A valine near the end of a β-strand marked the binding site on the target, a transmembrane protein from Rhizobium. It lay against both interface helices of a 74-residue minibinder, within a hydrophobic patch bordered by exposed backbone and charged side chains.

Target sequence: MRNILSSVGAAALLLSAVNSYAADLPAGAKKVTMEEFKAFADGKHVKVEILDLEKPLTADLVWSWKKGTITGKADVGGKMIDVKTKLTFRGDKACSNGKGEKPNCHFIYIDGDKFYEVRDDMKVHAISTVG

Starting binder sequence: QGNDSFSNSFLDNADEIMENPEAMKIFIDFFIQKEGKKGTKKQRKTVKKMARKLFKAGEISEELFEEYIRKLEG

Predicted structure:
């Protein structure tokens, strides 16, 4: 019975865990400059999970400073769709846009083998695993 | 919800998306969430074509098809 009452606190933690993956940065994540980001990610293959959508999207991407592009394949319903966006920068933000679209810019945080694209409201747009 | 850079990459590959009913369902929902009525006339026409194809194939109900059309036109 007392362990079940402790489960009320665990239920609150479970609700927090359901949201923390989608909403929160890890405590150890550090905001980086675009020079630091380049050193971390340039030319590397990453697997991205885009989190601020009703239906999650994943993609395999390469971020290329030399080409000024982010290219790869997105998984849309099991179908691998070619994607290509322009890579640009504004201050401490990395920006991307498809043809005819406005730049979408995010702060970059790094923790371990992952980087996080973070919105101005501090919500996580995407998580990428390098490697 | 969020601004995503992939909309026009996906639309440039509409023929590949149209080969796969699940891909069409996901993209229609994505487009409605991101653009909806704010999309260009050409973009909305392409997405309505996907919805019509799904409906004719029996992949979505008439009710869902009408809802998709309403959200793209209304």
């Amino acid at each position: 019975m007392r362990n079940i009452l402790s489960s009320v606190g665990a239920a609150a933690l479970l609700l927090s865990a359901v949201n923390s993956y989608a909403a929160d940065l890890p405590a150890g994540a550090k905001k980086v400059t675009m020079e630091e980001f380049k050193a971390f990610a340039d030319g590397k293959h990453v697997k991205v999970e885009i989190l601020d959508l009703e239906k999650p999207l994943t993609a395999d991407l390469v971020w290329s400073w030399k080409k000024g592009t982010i290219t790869g394949k997105a998984d849309v319903g099991g179908k691998m769709i070619d994607v290509k966006t322009k890579l640009t920068f504004r201050g401490d933000k990395a920006c991307s846009n498809g043809k005819g679209e406005k730049p979408n810019c995010h702060f970059i945080y790094i923790d371990g083998d992952k980087f996080y694209e973070v919105r101005d409201d501090m919500k996580v747009h995407a998580i990428s695993t390098v490697g | 919800q969020g601004n995503d850079s992939f909309s026009n990459s996906f639309l440039d590959n509409a023929d590949e998306i149209m080969e796969n009913p699940e891909a069409m369902k996901i993209f229609i929902d994505f487009f409605i969430q991101k653009e909806g009525k704010k999309g260009t006339k050409k973009q909305r026409k392409t997405v309505k074509k996907m919805a019509r194809k799904l409906f004719k194939a029996g992949e979505i109900s008439e009710e869902l098809f009408e809802e998709y059309i309403r959200k793209l036109e209304g």

In the starting design, which served as the first lead, binder helix 1 laid Phe6 and Phe10 on the target's strands, while helix 2 covered that valine, Val76, and the neighboring loops. All structures and binding effects described here were computed, and would have to be confirmed by experiment.

## Asn13 to arginine

The predicted effect of N13R, in helix 1, was negative. Binder Asn13 had rested on target Ile81 and hydrogen-bonded to the backbone of Asp82, whereas the arginine variant could not be placed reliably. A short amide probably suited this strand edge better than a long, charged side chain.

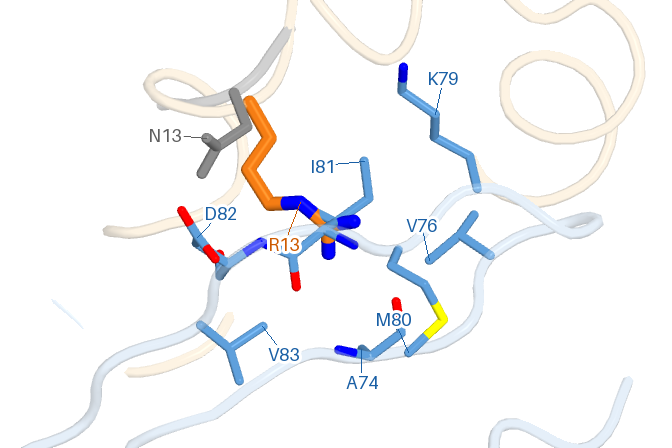
N13R laid onto the earlier design's pose, with the old side chain in gray, the new one in orange and target residues, including Ile81 and Asp82, in blue. These views use one predicted model apiece and draw its polar contacts as dashes; the discussion ignores those that don't recur across predictions.

## Phe10 to tryptophan

F10W, in helix 1, ranked lower than the current lead. Binder Phe10 had sat among target Leu57, Ala74, Val76, Ile81 and Val83. The larger indole may not have fitted this hydrophobic cluster, although no dependable model of the complex emerged to show it.

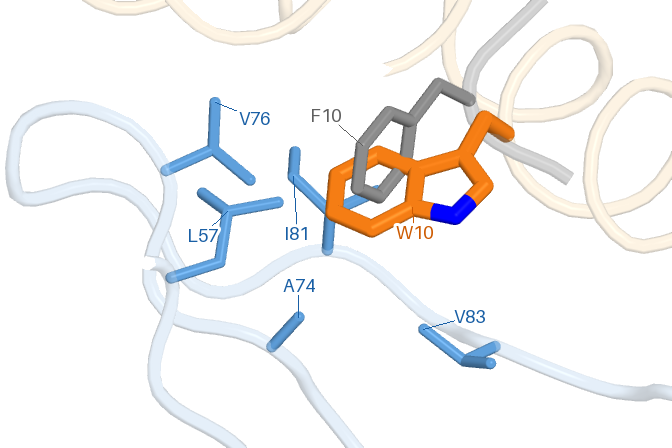
F10W among target Leu57, Ala74, Val76, Ile81 and Val83.

## Phe10 to tyrosine

F10Y was computed to be unfavorable, and its binding mode was uncertain. Tyrosine kept the ring but would have carried a hydroxyl into the same nonpolar cluster. Together with the tryptophan result, this suggested a site intolerant of added bulk or polarity, and Phe10 was retained.

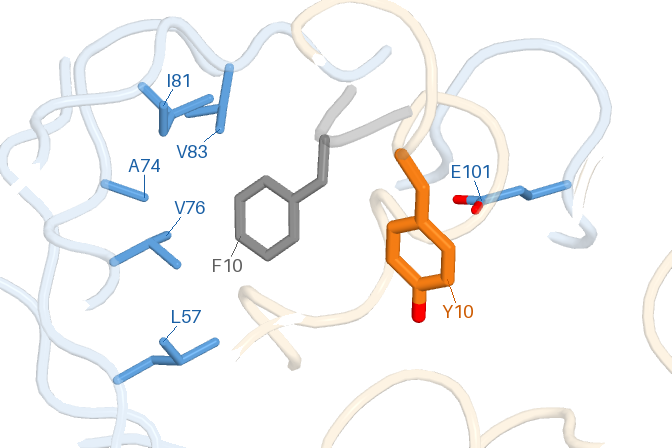
F10Y overlaid on the earlier design's pose, near target Leu57, Val76, Ile81 and Val83.

## Lys25 to arginine

K25R, in helix 2, left predicted affinity about the same and was not adopted. Neither side chain made a lasting contact with the target, so exchanging one positive residue for another presumably changed little at the interface.

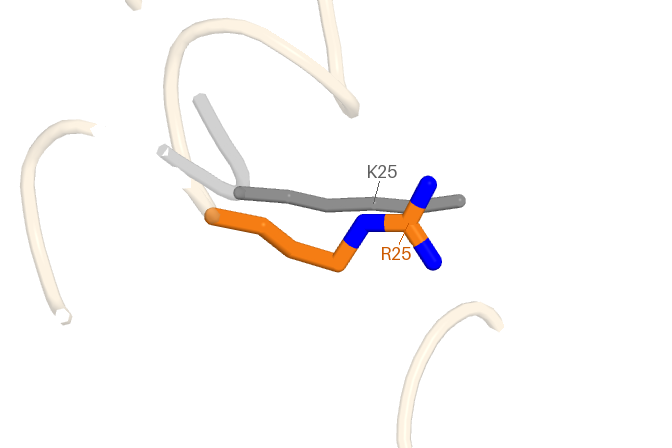
K25R, with no target residue close enough to be drawn.

## Asp12 to tyrosine

With D12Y, in helix 1, predicted affinity decreased. Binder Asp12 had formed a salt bridge with target Lys99, which a neutral tyrosine could not reproduce. Losing that pairing was a plausible cause, though the variant's position on the target remained unresolved.

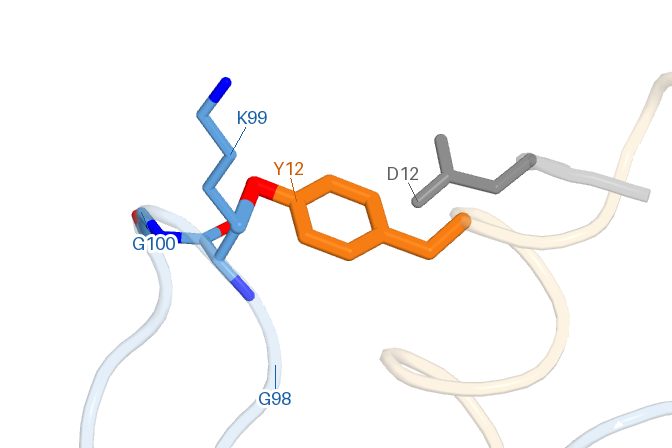
D12Y beside target Gly98, Lys99 and Gly100.

## Phe6 to methionine

The helix 1 variant F6M was expected to be a weaker binder. Binder Phe6 had pressed against target Ile50, Val83 and Thr85, and methionine yielded no trustworthy bound structure. Although also hydrophobic, its flexible chain probably covered these strands less well than a flat, rigid ring.

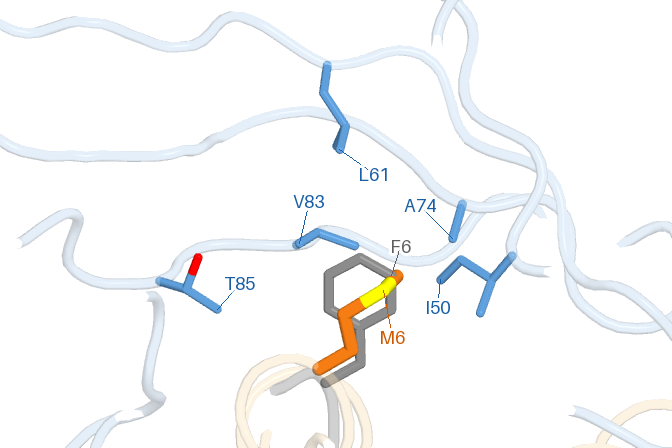
F6M with target Ile50, Leu61, Ala74, Val83 and Thr85.

## Ser9 to glutamate

S9E, in helix 1, ranked lower, leaving the starting design as the current lead. Binder Ser9 had lain against target Val83 and hydrogen-bonded to the Lys84 backbone. The variant's contacts could not be assigned, but glutamate was probably too long, and too costly to bury, for so close an approach.

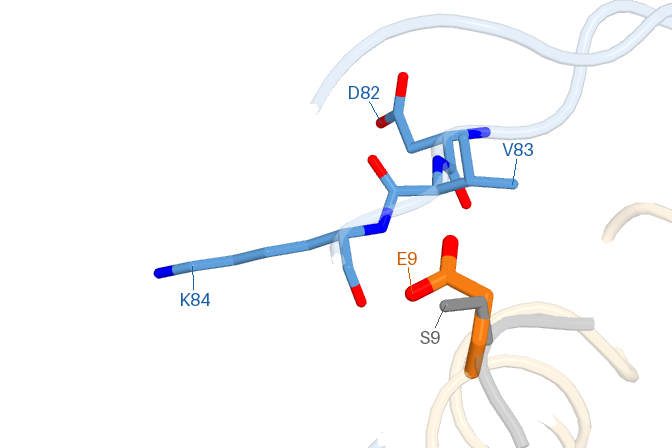
S9E superimposed on the earlier design's pose, beside target Asp82, Val83 and Lys84.

## Ile26 to threonine

With I26T, in helix 2, predicted affinity increased greatly, and the variant became the current lead. Binder Ile26 had simply leaned on target Val76. Threonine preserved that contact, also touched Gly77 and formed a hydrogen bond to its backbone. Being β-branched like isoleucine, but smaller and bearing a hydroxyl, it apparently suited this boundary between a hydrophobic strand and a loop. The gain came despite the loss of a salt bridge between binder Asp29 and target Lys55.

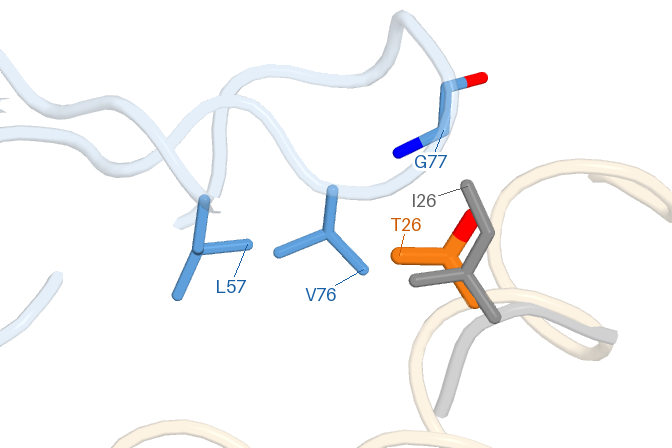
I26T with target Leu57, Val76 and Gly77.

## Asp4 to phenylalanine

The predicted effect of D4F, early in helix 1, was neutral, and it was not carried forward. Binder Asp4 had only grazed target Glu101, whereas phenylalanine reached Ile50 and Leu53. Hydrogen bonds also appeared from binder Ser5 to target Asn104 and from binder Lys34 to the backbone of target Asp52. Why these additions brought no benefit was unclear.

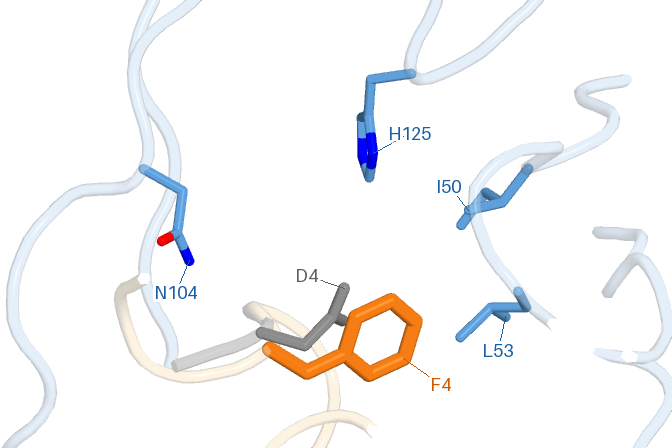
D4F near target Ile50, Leu53, Asn104 and His125.

## Thr26 to leucine

T26L, in helix 2, ranked far lower than the current lead. Leucine could not supply threonine's hydrogen bond to the backbone of target Gly77, and no convincing complex was obtained. Since isoleucine and leucine both fared much worse than threonine, the position seemed to favor a small side chain with a hydroxyl over a larger, purely hydrophobic one.

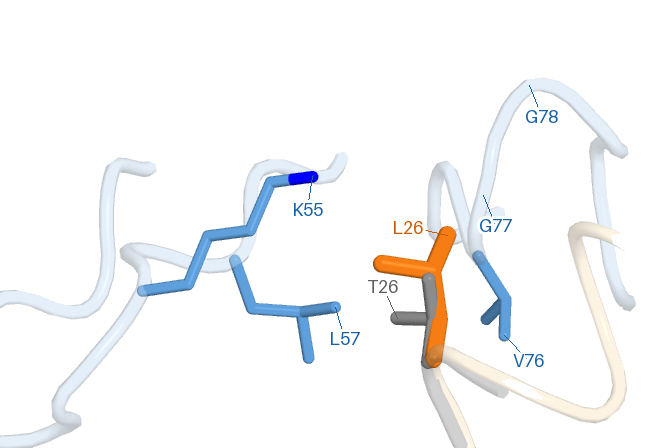
T26L laid onto the earlier design's pose, near target Leu57, Val76 and Gly77.

## Lys34 to histidine

K34H, in helix 2, was computed to be strongly unfavorable. In the current lead, binder Lys34 lay against target Leu53 and formed a salt bridge with Asp52, having paired with Glu101 in the starting design. Histidine, shorter and mostly uncharged, probably offered neither the reach nor the charge, although the variant's placement was too uncertain to confirm this.

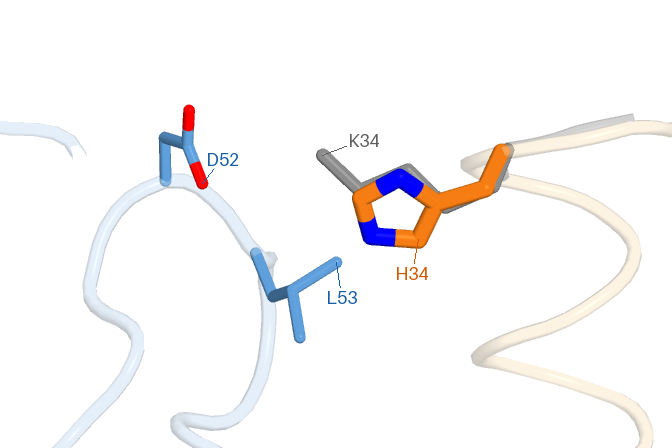
K34H overlaid on the earlier design's pose, beside target Asp52 and Leu53.

## Ser7 to leucine

S7L, in helix 1, ranked higher and joined I26T in the current lead. Binder Ser7 had only brushed target Glu101, and leucine made no persistent target contact. Elsewhere, binder Phe6 gained packing against target Ala59 and Ala74, the salt bridge from binder Asp29 to target Lys55 returned, and binder Glu35 no longer sat close to the like-charged target Glu101. The benefit may therefore have been indirect, with leucine's greater helix propensity steadying helix 1 or adjusting how it was seated.

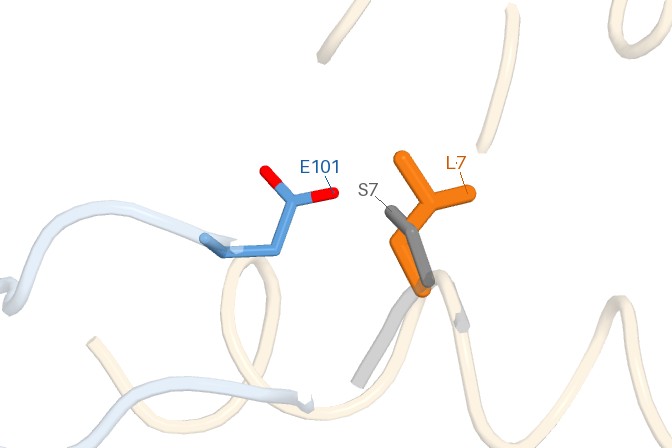
S7L with target Glu101.

## Ala23 to leucine

Predicted affinity decreased sharply with A23L, in helix 2. The methyl group of binder Ala23 had sat directly against target Val76, and the leucine variant found no well-defined place on the target. The helix probably approached too closely here to admit a large, branched side chain.

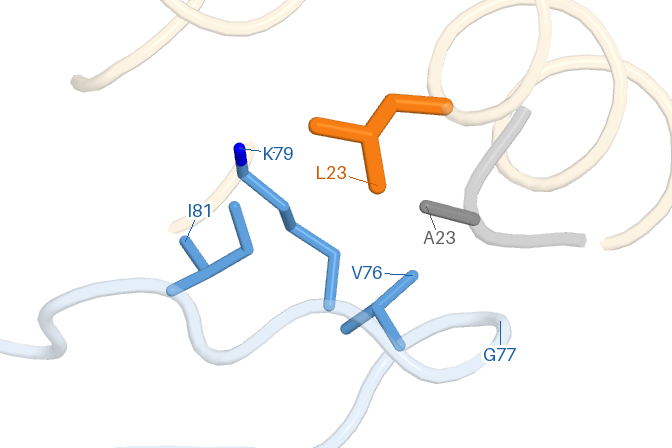
A23L near target Val76, Gly77, Lys79 and Ile81.

## Gln1 to isoleucine

Q1I, in the N-terminal loop, had a positive predicted effect and was added to the current lead. Binder Gln1 had made no stable contact. Isoleucine nestled against target Leu61, Ile70 and Thr85, while its backbone hydrogen-bonded to Glu117 and His125. The backbone of binder Gly2 gained a hydrogen bond to target Ser96, and binder Ser5 gained one to target Thr85. In exchange, Ser5 lost its packing against Ser96 and its bond to that residue's backbone, and binder Phe6 lost contact with target Leu61. The hydrophobic side chain appeared to anchor a previously loose terminus.

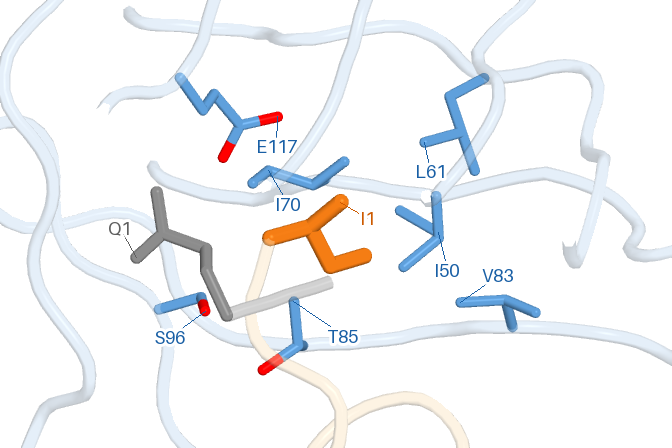
Q1I with target Leu61, Ile70, Thr85, Ser96 and Glu117.

## Phe6 to tyrosine

F6Y, in helix 1, ranked level with the current lead and was set aside. Tyrosine kept the contacts with target Ile50 and Val83 but lost those with Leu57, Ala59 and Ala74. Binder Phe30 picked up target Leu57, perhaps in compensation, and binder Ile1 traded target Leu61 for Ser96. Alongside the methionine result on an earlier lead, this pointed to the aromatic ring as the important feature.

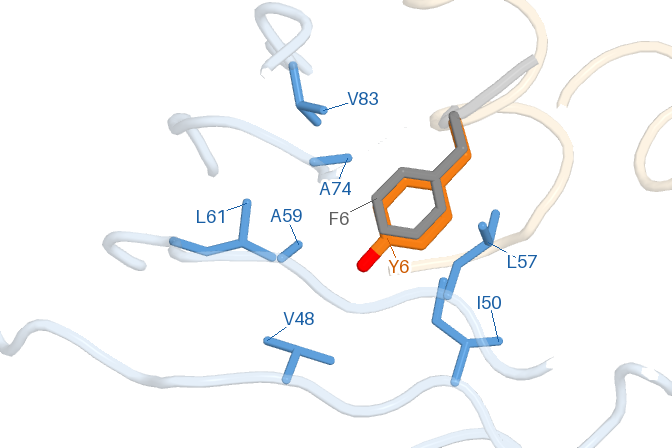
F6Y among target Ile50, Leu57, Ala59, Ala74 and Val83.

## Ser5 to histidine

S5H, in helix 1, was expected to give a weaker binder. Binder Ser5 had hydrogen-bonded to target Thr85 and Ser96. Histidine instead bonded to the backbone of target Lys84 and lay against Lys84, Thr85 and Glu101, while binder Ser9 lost its own bond to that backbone. The ring seemingly disrupted a compact polar network, a cost that a new hydrogen bond from binder Asn3 to target Asp52 did not offset.

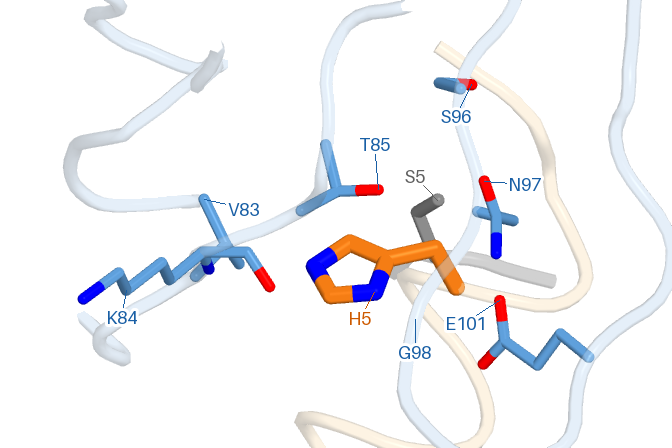
S5H near target Lys84, Thr85, Ser96 and Glu101.

## Gly2 to threonine

G2T, in the N-terminal loop, was computed to be neutral, so glycine stayed. Threonine retained the backbone hydrogen bond to target Ser96, added one through its side chain and touched Asn104. Binder Ser5 and Asn13 also gained bonds to the backbones of target Asn97 and Asp82, respectively. These extra contacts did not explain the unchanged ranking.

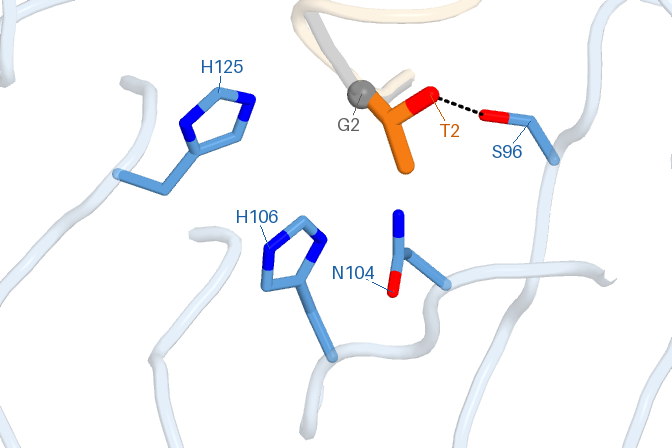
G2T with target Ser96, Asn104, His106 and His125.

## Ala23 to serine

Predicted affinity was essentially unchanged by A23S, in helix 2, and alanine was kept. Serine maintained the contact with target Val76 and added a hydrogen bond to its backbone, which may only have repaid the cost of burying a hydroxyl. Given the leucine result, small size seemed to matter more here than polarity.

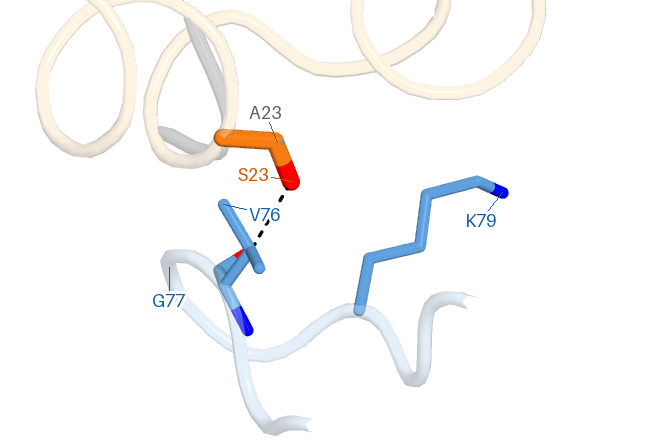
A23S beside target Val76, Gly77 and Lys79.

## What the predictions favored

The best design overall was Q1I/S7L/I26T, which ranked far higher than the starting design and had a confidently predicted interface.

Final binder sequence: IGNDSFLNSFLDNADEIMENPEAMKTFIDFFIQKEGKKGTKKQRKTVKKMARKLFKAGEISEELFEEYIRKLEG

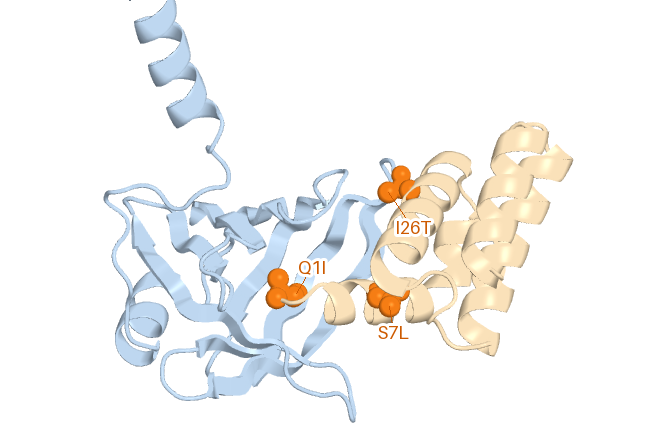
The whole final complex, with the target in pale blue, the binder in pale orange and the side chains of Q1I/S7L/I26T as orange spheres.

The predictions favored a binder with aromatic residues over the target's hydrophobic strands: phenylalanine at position 10, and phenylalanine or tyrosine at position 6. Isoleucine at position 1 extended this packing to target Leu61 and Ile70, while leucine at position 7 seemed to help indirectly. Along the neighboring target strand, from Ile81 to Thr85, the short polar binder residues Ser5, Ser9 and Asn13 were preferred to the larger ones tried. Against target Val76 and Gly77, helix 2 did best with alanine or serine at position 23 and threonine at position 26. That threonine gave the largest predicted gain, although its hydrogen bond was absent from the final model. Binder Asp12 and Lys34 were also preferred to their replacements, even though neither kept its salt bridge in that model.

The predictions argued against bulky side chains at binder positions 5, 9, 13, 23 and 26, a larger or more polar ring at position 10, and loss of the ring at position 6. Extra contacts at positions 2 and 4 brought no computed advantage, which suggested that a close fit of size and chemistry mattered more to this target than added contact alone.